Researcher: The target is an RNA polymerase sigma factor from Halieaceae, possibly a single domain of it: MPKLPALLEELRDQHQRAHGWSLACCAWQQDLAEDVLQEAYLRVLDGRATFSGGSALTTWFYAVIRRVASEQRRGAARRAALNLRLVTEEPASTAAEDAAGALSVEARADSLRAALLQLSERQREVLHLVFYAEFTLEEAAQTLDITVGSARTHYHRGKRRLAELLQLEQDDD

The starting nanobody, numbered sequentially along its chain, is: QVQLQESGGGLVQAGGSLRLSCAASGSISSIDFLTWYRQAPGKQREWVATMLNSYYIVYASSVEGRFTLSRDNAKNTVYLQMNSLKPEDTAVYYCNLGTWLGDYWGQGTQVTVSS

Predicted complex (target, then binder):
């Protein structure tokens, strides 16, 4: 059995999580995140990115996604000045069905996303990997190509900043 | 909320050809996984082919060179061209669309290859 089909099936099984990671890497810019994810898949499938087995498959693939996102964001940095309109419009709409419950959940999800966007890129990335992808700090550090100490620093600073932005433990004053 | 409808199955003599279609009720994204499976009576379902975007396609070794996947984005339809059919290809063929929102399955279409 060829190795590539088995790898493809494992990547397919992680498709939803990989899409979520691409969104986080792209600051929830949907079109960019889809472009990033497509390019990451193509690099794996055409051999430009090869898994050597020095890590978990997901850790490695998330690093590929992160690298592609970083490359494409350099091209998008000039559009960030023009993109102020798009960011303002982006939180506009994904209405929910059960008005009372769904709106409350969606409003908190939007508030969390807005707060995450105020963090540094590295803080946001480490928080996503640890909380949503359930990586250890070591796996997150490997994904981001930084030291574990640096990942731990970003994690703790990111958590503290997020708590401030959401007014969680800072309201005791 | 994507619905898939397979068609094009039937009875054919060994060496013949069939073209299966899988029509989707909504748009098929460039990052969606399009997969055909087949299941013969009394056997486990087996993977046949997977397509990601218009130009990356992988086939099971048992069908490589004989089967060809393609897609028509304007019709939201995927095709499986099956040539040089063998009795071993007799099965119910299932279309699967793997999206980031979930997996969707068709009802299956019967292919019977007589010797």

Modeller: All structures and binding outcomes here are computer predictions, not measurements.

Researcher: What do the binder swaps p.Tyr56Ser and p.Gly98Ser do to the strength of the complex?

Modeller: They are predicted to weaken it. Binder Tyr56 in CDR2 rests against target Leu45, while Gly98 in CDR3 grazes target Arg12 and His15. The variant has no reliable placement. Serine may be too small and polar to cover that leucine, but the swaps' effects cannot be separated.

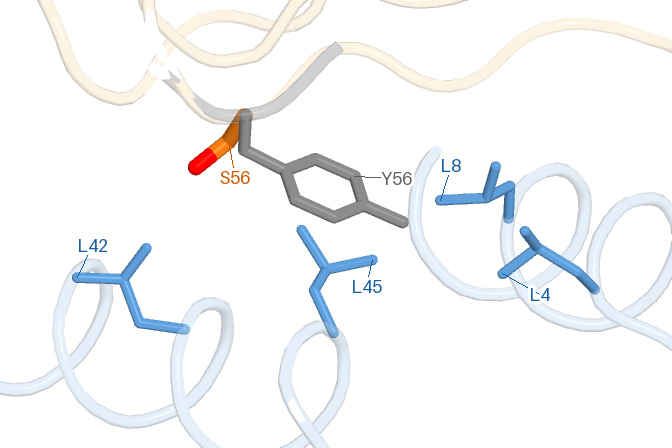
The p.Tyr56Ser swap, with the old side chain gray, the new one orange, and target Leu4, Leu8, Leu42 and Leu45 blue. In every panel, a dashed line is a polar contact in that particular model; the text follows the consensus of the predictions, so the two can differ.

Researcher: Would ordering p.Leu52Met, p.Asn53Tyr and p.Gly98Phe give me a better binder than the starting one?

Modeller: No, a worse one is expected. In CDR2, Leu52 lies against target Tyr41, and Asn53 brushes target Gln38 and Leu42. New rings at binder positions 53 and 98 could crowd the target's helices, though the variant's pose is too uncertain to tell.

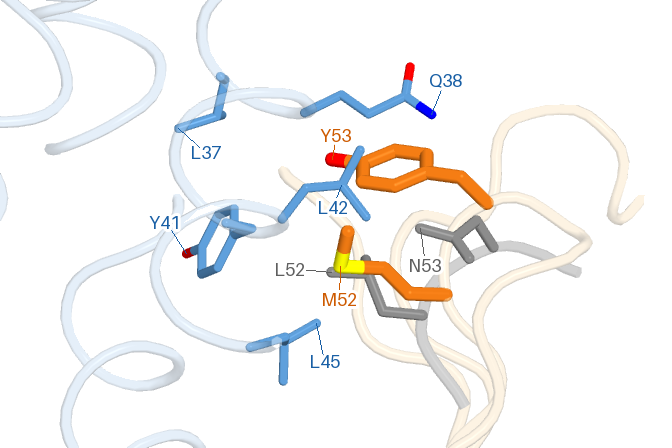
The p.Leu52Met and p.Asn53Tyr swaps beside target Gln38, Tyr41 and Leu42.

Researcher: Give me a verdict on p.Ser30Leu with p.Phe33Met: tighter, looser or the same?

Modeller: Looser, as modelled. In CDR1, Ser30 hydrogen-bonds to target Gln38, and Phe33 nestles among target Leu8, Arg12, His15 and Tyr41. No dependable pose emerges afterwards. Leucine's side chain cannot form that bond and methionine lacks the flat ring, so either loss might matter.

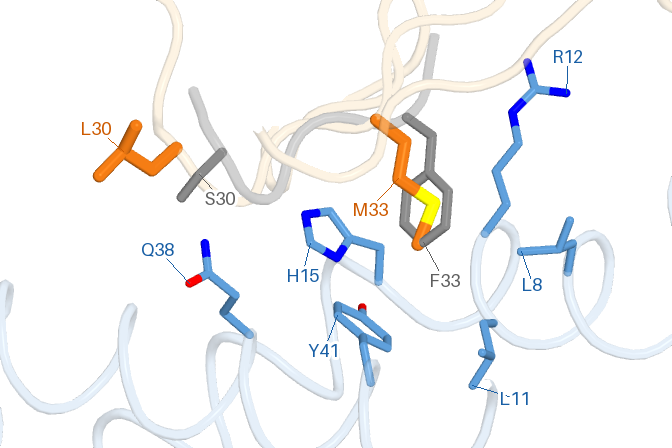
The p.Phe33Met and p.Ser30Leu swaps with target Leu8, Arg12, His15, Gln38 and Tyr41.

Researcher: How do p.Thr50Lys, p.Leu52Tyr and p.Gly98Glu affect the complex?

Modeller: They weaken it in the prediction. Binder Thr50 and Leu52 in CDR2 meet target Leu8 and Tyr41, a largely nonpolar surface. A charged lysine or bulkier tyrosine may fit poorly there. The binder's new glutamate could in principle pair with target Arg12, but there is no trustworthy structure to show it.

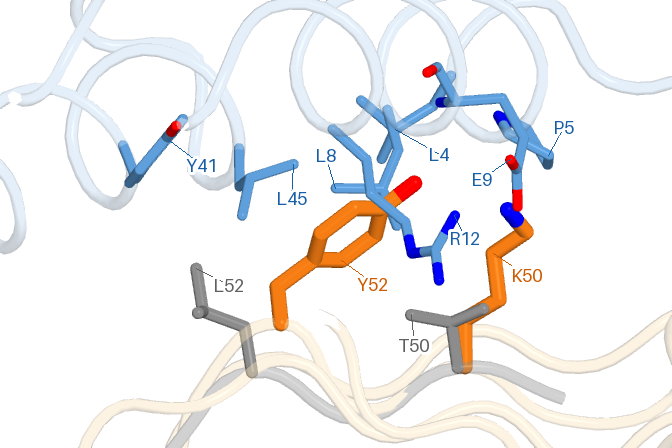
The p.Leu52Tyr and p.Thr50Lys swaps, laid onto the earlier pose, near target Leu8, Tyr41 and Leu45.

Researcher: Would p.Ser30Leu paired with p.Leu52Met be a better binder to order?

Modeller: No, it is computed to be worse, so the starting sequence remains the working design. The variant cannot be placed with confidence. It removes the hydroxyl that bonds to target Gln38 and trades the branched leucine on target Tyr41 for a more flexible chain. Both swaps recur from earlier rounds, but neither appears alone.

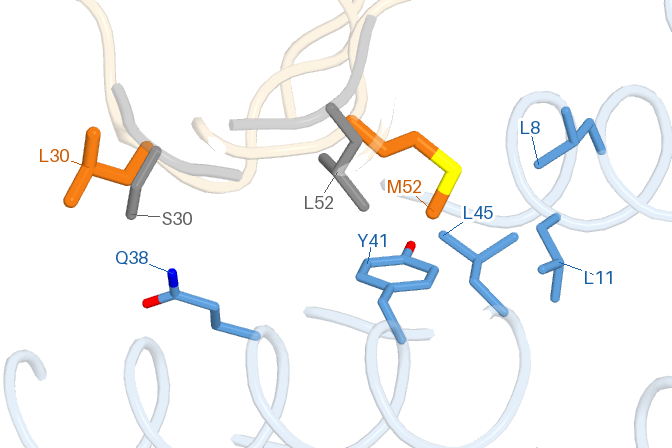
The p.Leu52Met and p.Ser30Leu swaps with target Gln38, Tyr41 and Leu45.

Researcher: Is binding tighter, looser or unchanged with p.Ser30Asn, p.Gly98Leu and p.Trp100Arg?

Modeller: Far tighter, by prediction, and all three enter the working design. Binder Leu98 presses against target Arg12 and His15, which glycine hardly reaches. Binder Arg100 keeps tryptophan's contact with target His19 and adds a salt bridge to target Glu34. Binder Asn30 touches target Gln38 without serine's hydrogen bond. Elsewhere, binder Thr99 gains a backbone hydrogen bond to target Gln16, while binder Asp103 loses its salt bridge to target Arg12. Filling a gap and pairing charges plausibly both help, though no single swap can take the credit.

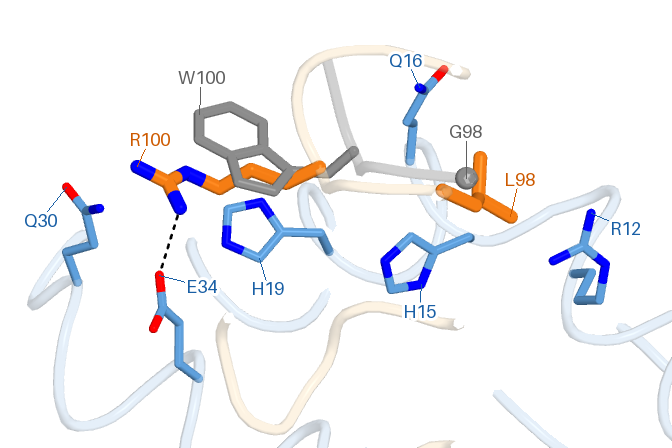
The p.Trp100Arg and p.Gly98Leu swaps with target Arg12, His15, His19 and Glu34.

Researcher: What do p.Asn30Leu and p.Gly102Leu do to this new complex?

Modeller: They greatly weaken its predicted binding. Binder Leu30 still leans on target Gln38, and Leu102 in CDR3 only skims target Gln16, as glycine does. Contacts even appear elsewhere, including binder Phe33 with target Leu11 and binder Val58 with target Pro5. The contacts do not explain the decline.

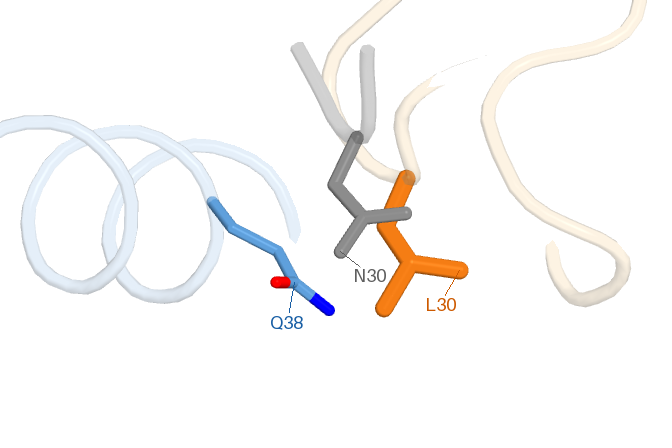
The p.Asn30Leu swap beside target Gln38.

Researcher: Would I get a better binder by ordering p.Ile31Phe, p.Leu101Phe and p.Asp103Tyr?

Modeller: No, expect a much worse one. Ile31 in CDR1 fits among target His15, Glu34, Leu37 and Gln38, with a backbone hydrogen bond to that histidine. Binder Leu101 and Asp103 only brush target Gln16. A ring may be too large for the isoleucine's place, but the variant has no credible pose to confirm that.

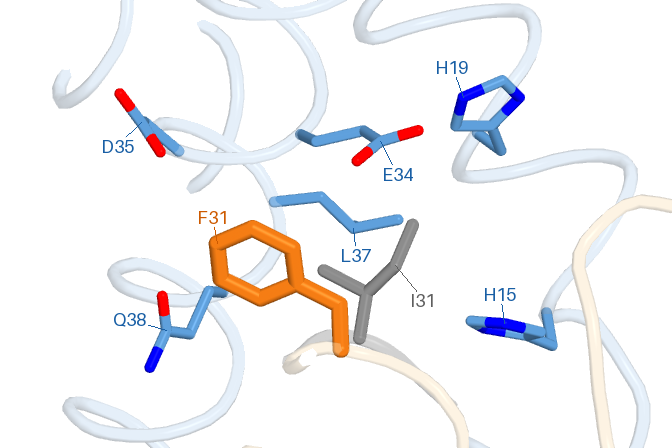
The p.Ile31Phe swap, overlaid on the earlier pose, among target His15, Glu34, Leu37 and Gln38.

Researcher: What is the verdict on p.Ile57Lys with p.Leu101Ser?

Modeller: Tighter in the model, and both are carried forward. Position 57 in CDR2 has no lasting target contact before or after, and binder Ser101 grazes target Gln16 just as leucine does. Binder Ser29 gains a hydrogen bond to target Glu34. Polar residues may suit these peripheral positions better than greasy ones, but any benefit looks indirect.

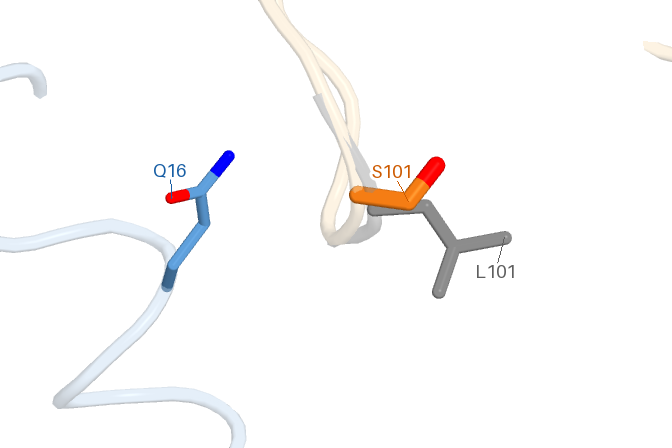
The p.Leu101Ser swap near target Gln16.

Researcher: How does the complex's strength respond to p.Phe33Tyr, p.Tyr56Asn and p.Leu98Glu?

Modeller: It is predicted to fall sharply, leaving no reliable pose. The swaps add a hydroxyl to the ring lying between target Leu8 and Tyr41, remove the ring on target Leu45, and replace the leucine against target Arg12 and His15 with an acid. Making these packing residues more polar is a plausible cause.

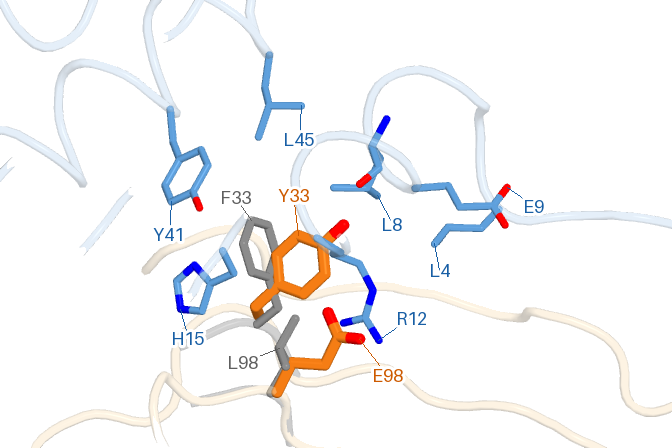
The p.Phe33Tyr and p.Leu98Glu swaps, laid onto the earlier pose, with target Leu8, Arg12, His15 and Tyr41.

Researcher: Would ordering p.Asn96Ile alone improve on what I have?

Modeller: No, it is modelled as a far worse binder. Asn96 in CDR3 hydrogen-bonds to target Arg12, and isoleucine has no side-chain oxygen to accept that bond. The decline belongs to this swap, although the lost bond is an inferred cause, since the variant's placement is uncertain.

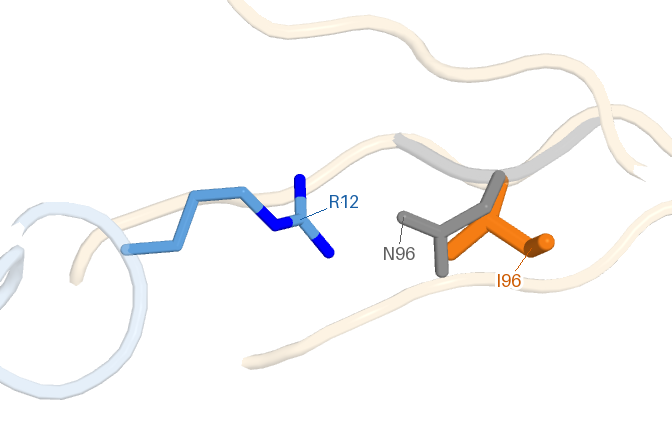
The p.Asn96Ile swap, overlaid on the earlier pose, beside target Arg12.

Researcher: And p.Leu98Tyr: tighter, looser or the same?

Modeller: Much looser, the prediction says. Binder Leu98 lies against target Arg12 and His15, whereas the tyrosine variant finds no convincing pose. Aromatic rings can stack with arginine and histidine, but this space may be unable to take a long, rigid side chain.

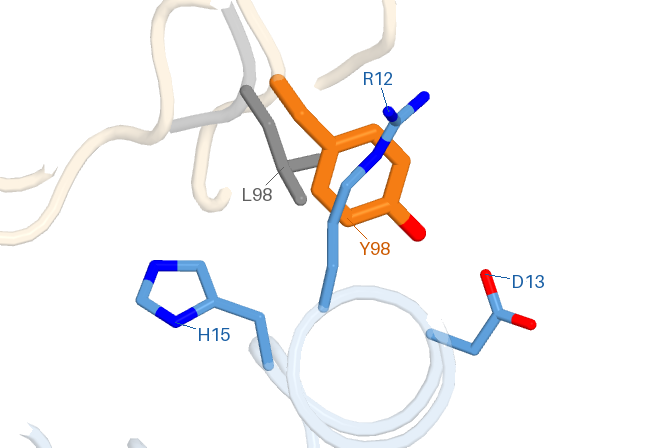
The p.Leu98Tyr swap with target Arg12, Asp13 and His15.

Researcher: What does p.Tyr55Gly do to the strength of the complex?

Modeller: It strengthens the computed complex and joins the working design. Tyr55 in CDR2 touches target Leu42 in the starting design but has no steady contact by this round, and neither does glycine. Instead, the pose shifts. Binder Asp32 now rests on target His15 and hydrogen-bonds to it and to target Gln38. In exchange, binder Ser29, Asn30 and Ile31 give up, respectively, the bond to target Glu34, the packing against Gln38 and the backbone bond to His15. Glycine's flexibility may let CDR2 relax and the nanobody resettle.

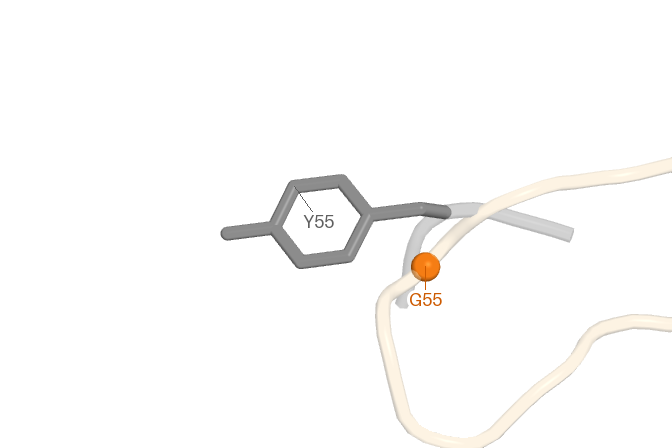
The p.Tyr55Gly swap, with no target residue near enough to draw.

Researcher: Would p.Asp32Tyr, p.Phe33Val and p.Tyr56Trp give me a better binder?

Modeller: No, a far worse one is predicted. Binder Tyr32 spreads over target His15, Leu37, Gln38 and Tyr41 but loses aspartate's hydrogen bonds. Binder Val33 hardly reaches the target, where phenylalanine covers Arg12 and Tyr41. Binder Trp56 keeps target Leu45 and Asp46 but loses Leu42. Despite a new bond from binder Asn53 to target Gln38, the one from binder Asn96 to target Arg12 disappears. The added contacts apparently cannot replace those lost.

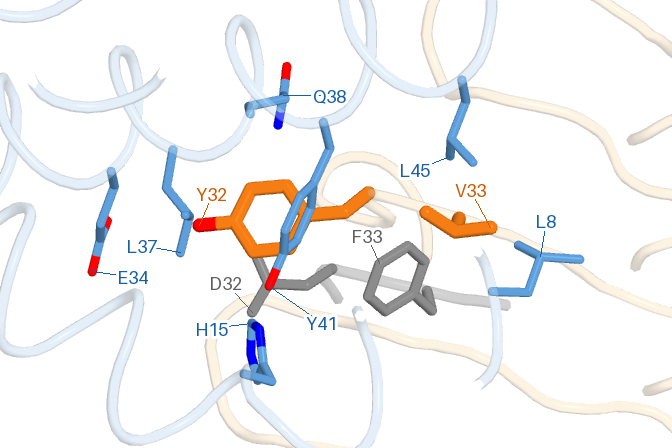
The p.Asp32Tyr and p.Phe33Val swaps with target His15, Leu37, Gln38 and Tyr41.

Researcher: Your verdict on p.Tyr56Phe, p.Val58Trp and p.Leu98Asp?

Modeller: Far looser, as computed, with no dependable pose. Binder Tyr56 now covers target Leu42, Leu45 and Asp46, and Val58 in CDR2 meets target Leu4. Tryptophan might overfill valine's place, and aspartate probably cannot reproduce leucine's packing against target Arg12 and His15. The role of tyrosine's hydroxyl remains open.

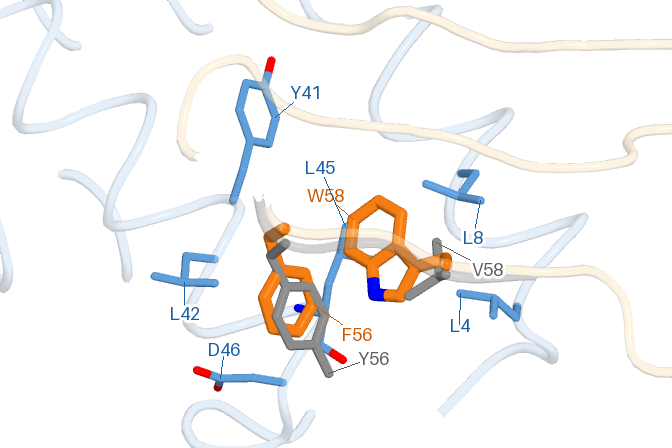
The p.Tyr56Phe and p.Val58Trp swaps, laid onto the earlier pose, with target Leu4, Leu42, Leu45 and Asp46.

Researcher: What happens to the complex with p.Ser54Gly, p.Leu98Val and p.Arg100Lys?

Modeller: It is expected to weaken. Position 54 in CDR2 stays marginal, near target Gln38. The shorter binder Val98 keeps target His15 but loses Arg12. Binder Lys100 still touches target His19 and Glu34, forming a salt bridge that arginine lacks in the current pose, yet the backbone bond to target Gln16 goes. Those losses may outweigh the gains, which include binder Phe33 reaching target Leu11 and His15.

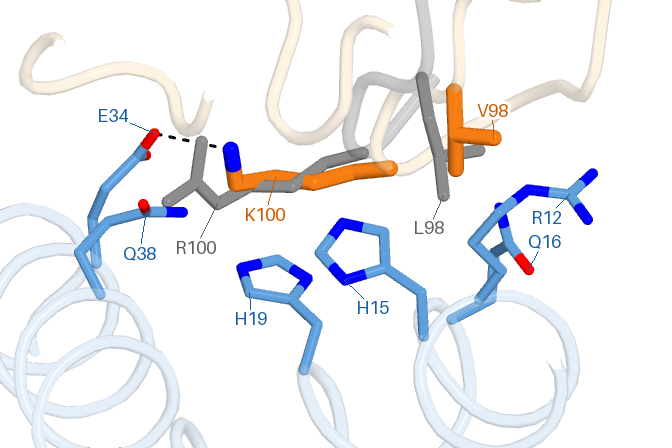
The p.Arg100Lys and p.Leu98Val swaps with target Arg12, His15, Gln16, His19 and Glu34.

Researcher: Which design is best overall?

Modeller: The one carrying p.Ser30Asn, p.Tyr55Gly, p.Ile57Lys, p.Gly98Leu, p.Trp100Arg and p.Leu101Ser. It is predicted to bind far better than the start, with moderate confidence in its interface: QVQLQESGGGLVQAGGSLRLSCAASGSISNIDFLTWYRQAPGKQREWVATMLNSGYKVYASSVEGRFTLSRDNAKNTVYLQMNSLKPEDTAVYYCNLLTRSGDYWGQGTQVTVSS

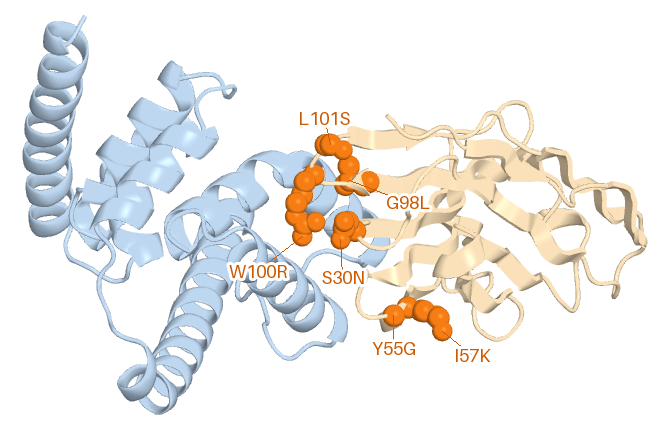
The whole final complex, with the target pale blue, the binder pale orange and side chains that differ from the start as orange spheres.

Researcher: What does this target want from a binder?

Modeller: The predictions favor surrounding target Arg12 with both polar partners and close packing. Binder Asn96 and framework Tyr37 hydrogen-bond to it, Asp103 again forms its salt bridge, and Phe33 and Leu98 lie against it. Single swaps give the clearest preferences in the binder: asparagine over isoleucine at 96, leucine over tyrosine at 98, and glycine over tyrosine at 55, even without direct contact.

The modelled structure also suggests nonpolar or aromatic cover for the target's leucines: binder Trp47, Thr50 and Val58 around target Leu4 and Leu8, and binder Leu52 and Tyr56 over target Leu42 and Leu45. On the polar side, it favors a short hydrogen-bonding residue like binder Asp32 for target His15 and Gln38, backbone bonds from binder Thr99 and Arg100 to target Gln16, and that arginine's long, positive side chain beside target His19 and Glu34.

The predictions discourage acids at binder position 98, replacing Phe33 or Tyr56, and adding bulk at 31, 52 or 58, though those cautions rest on combined swaps and are less certain.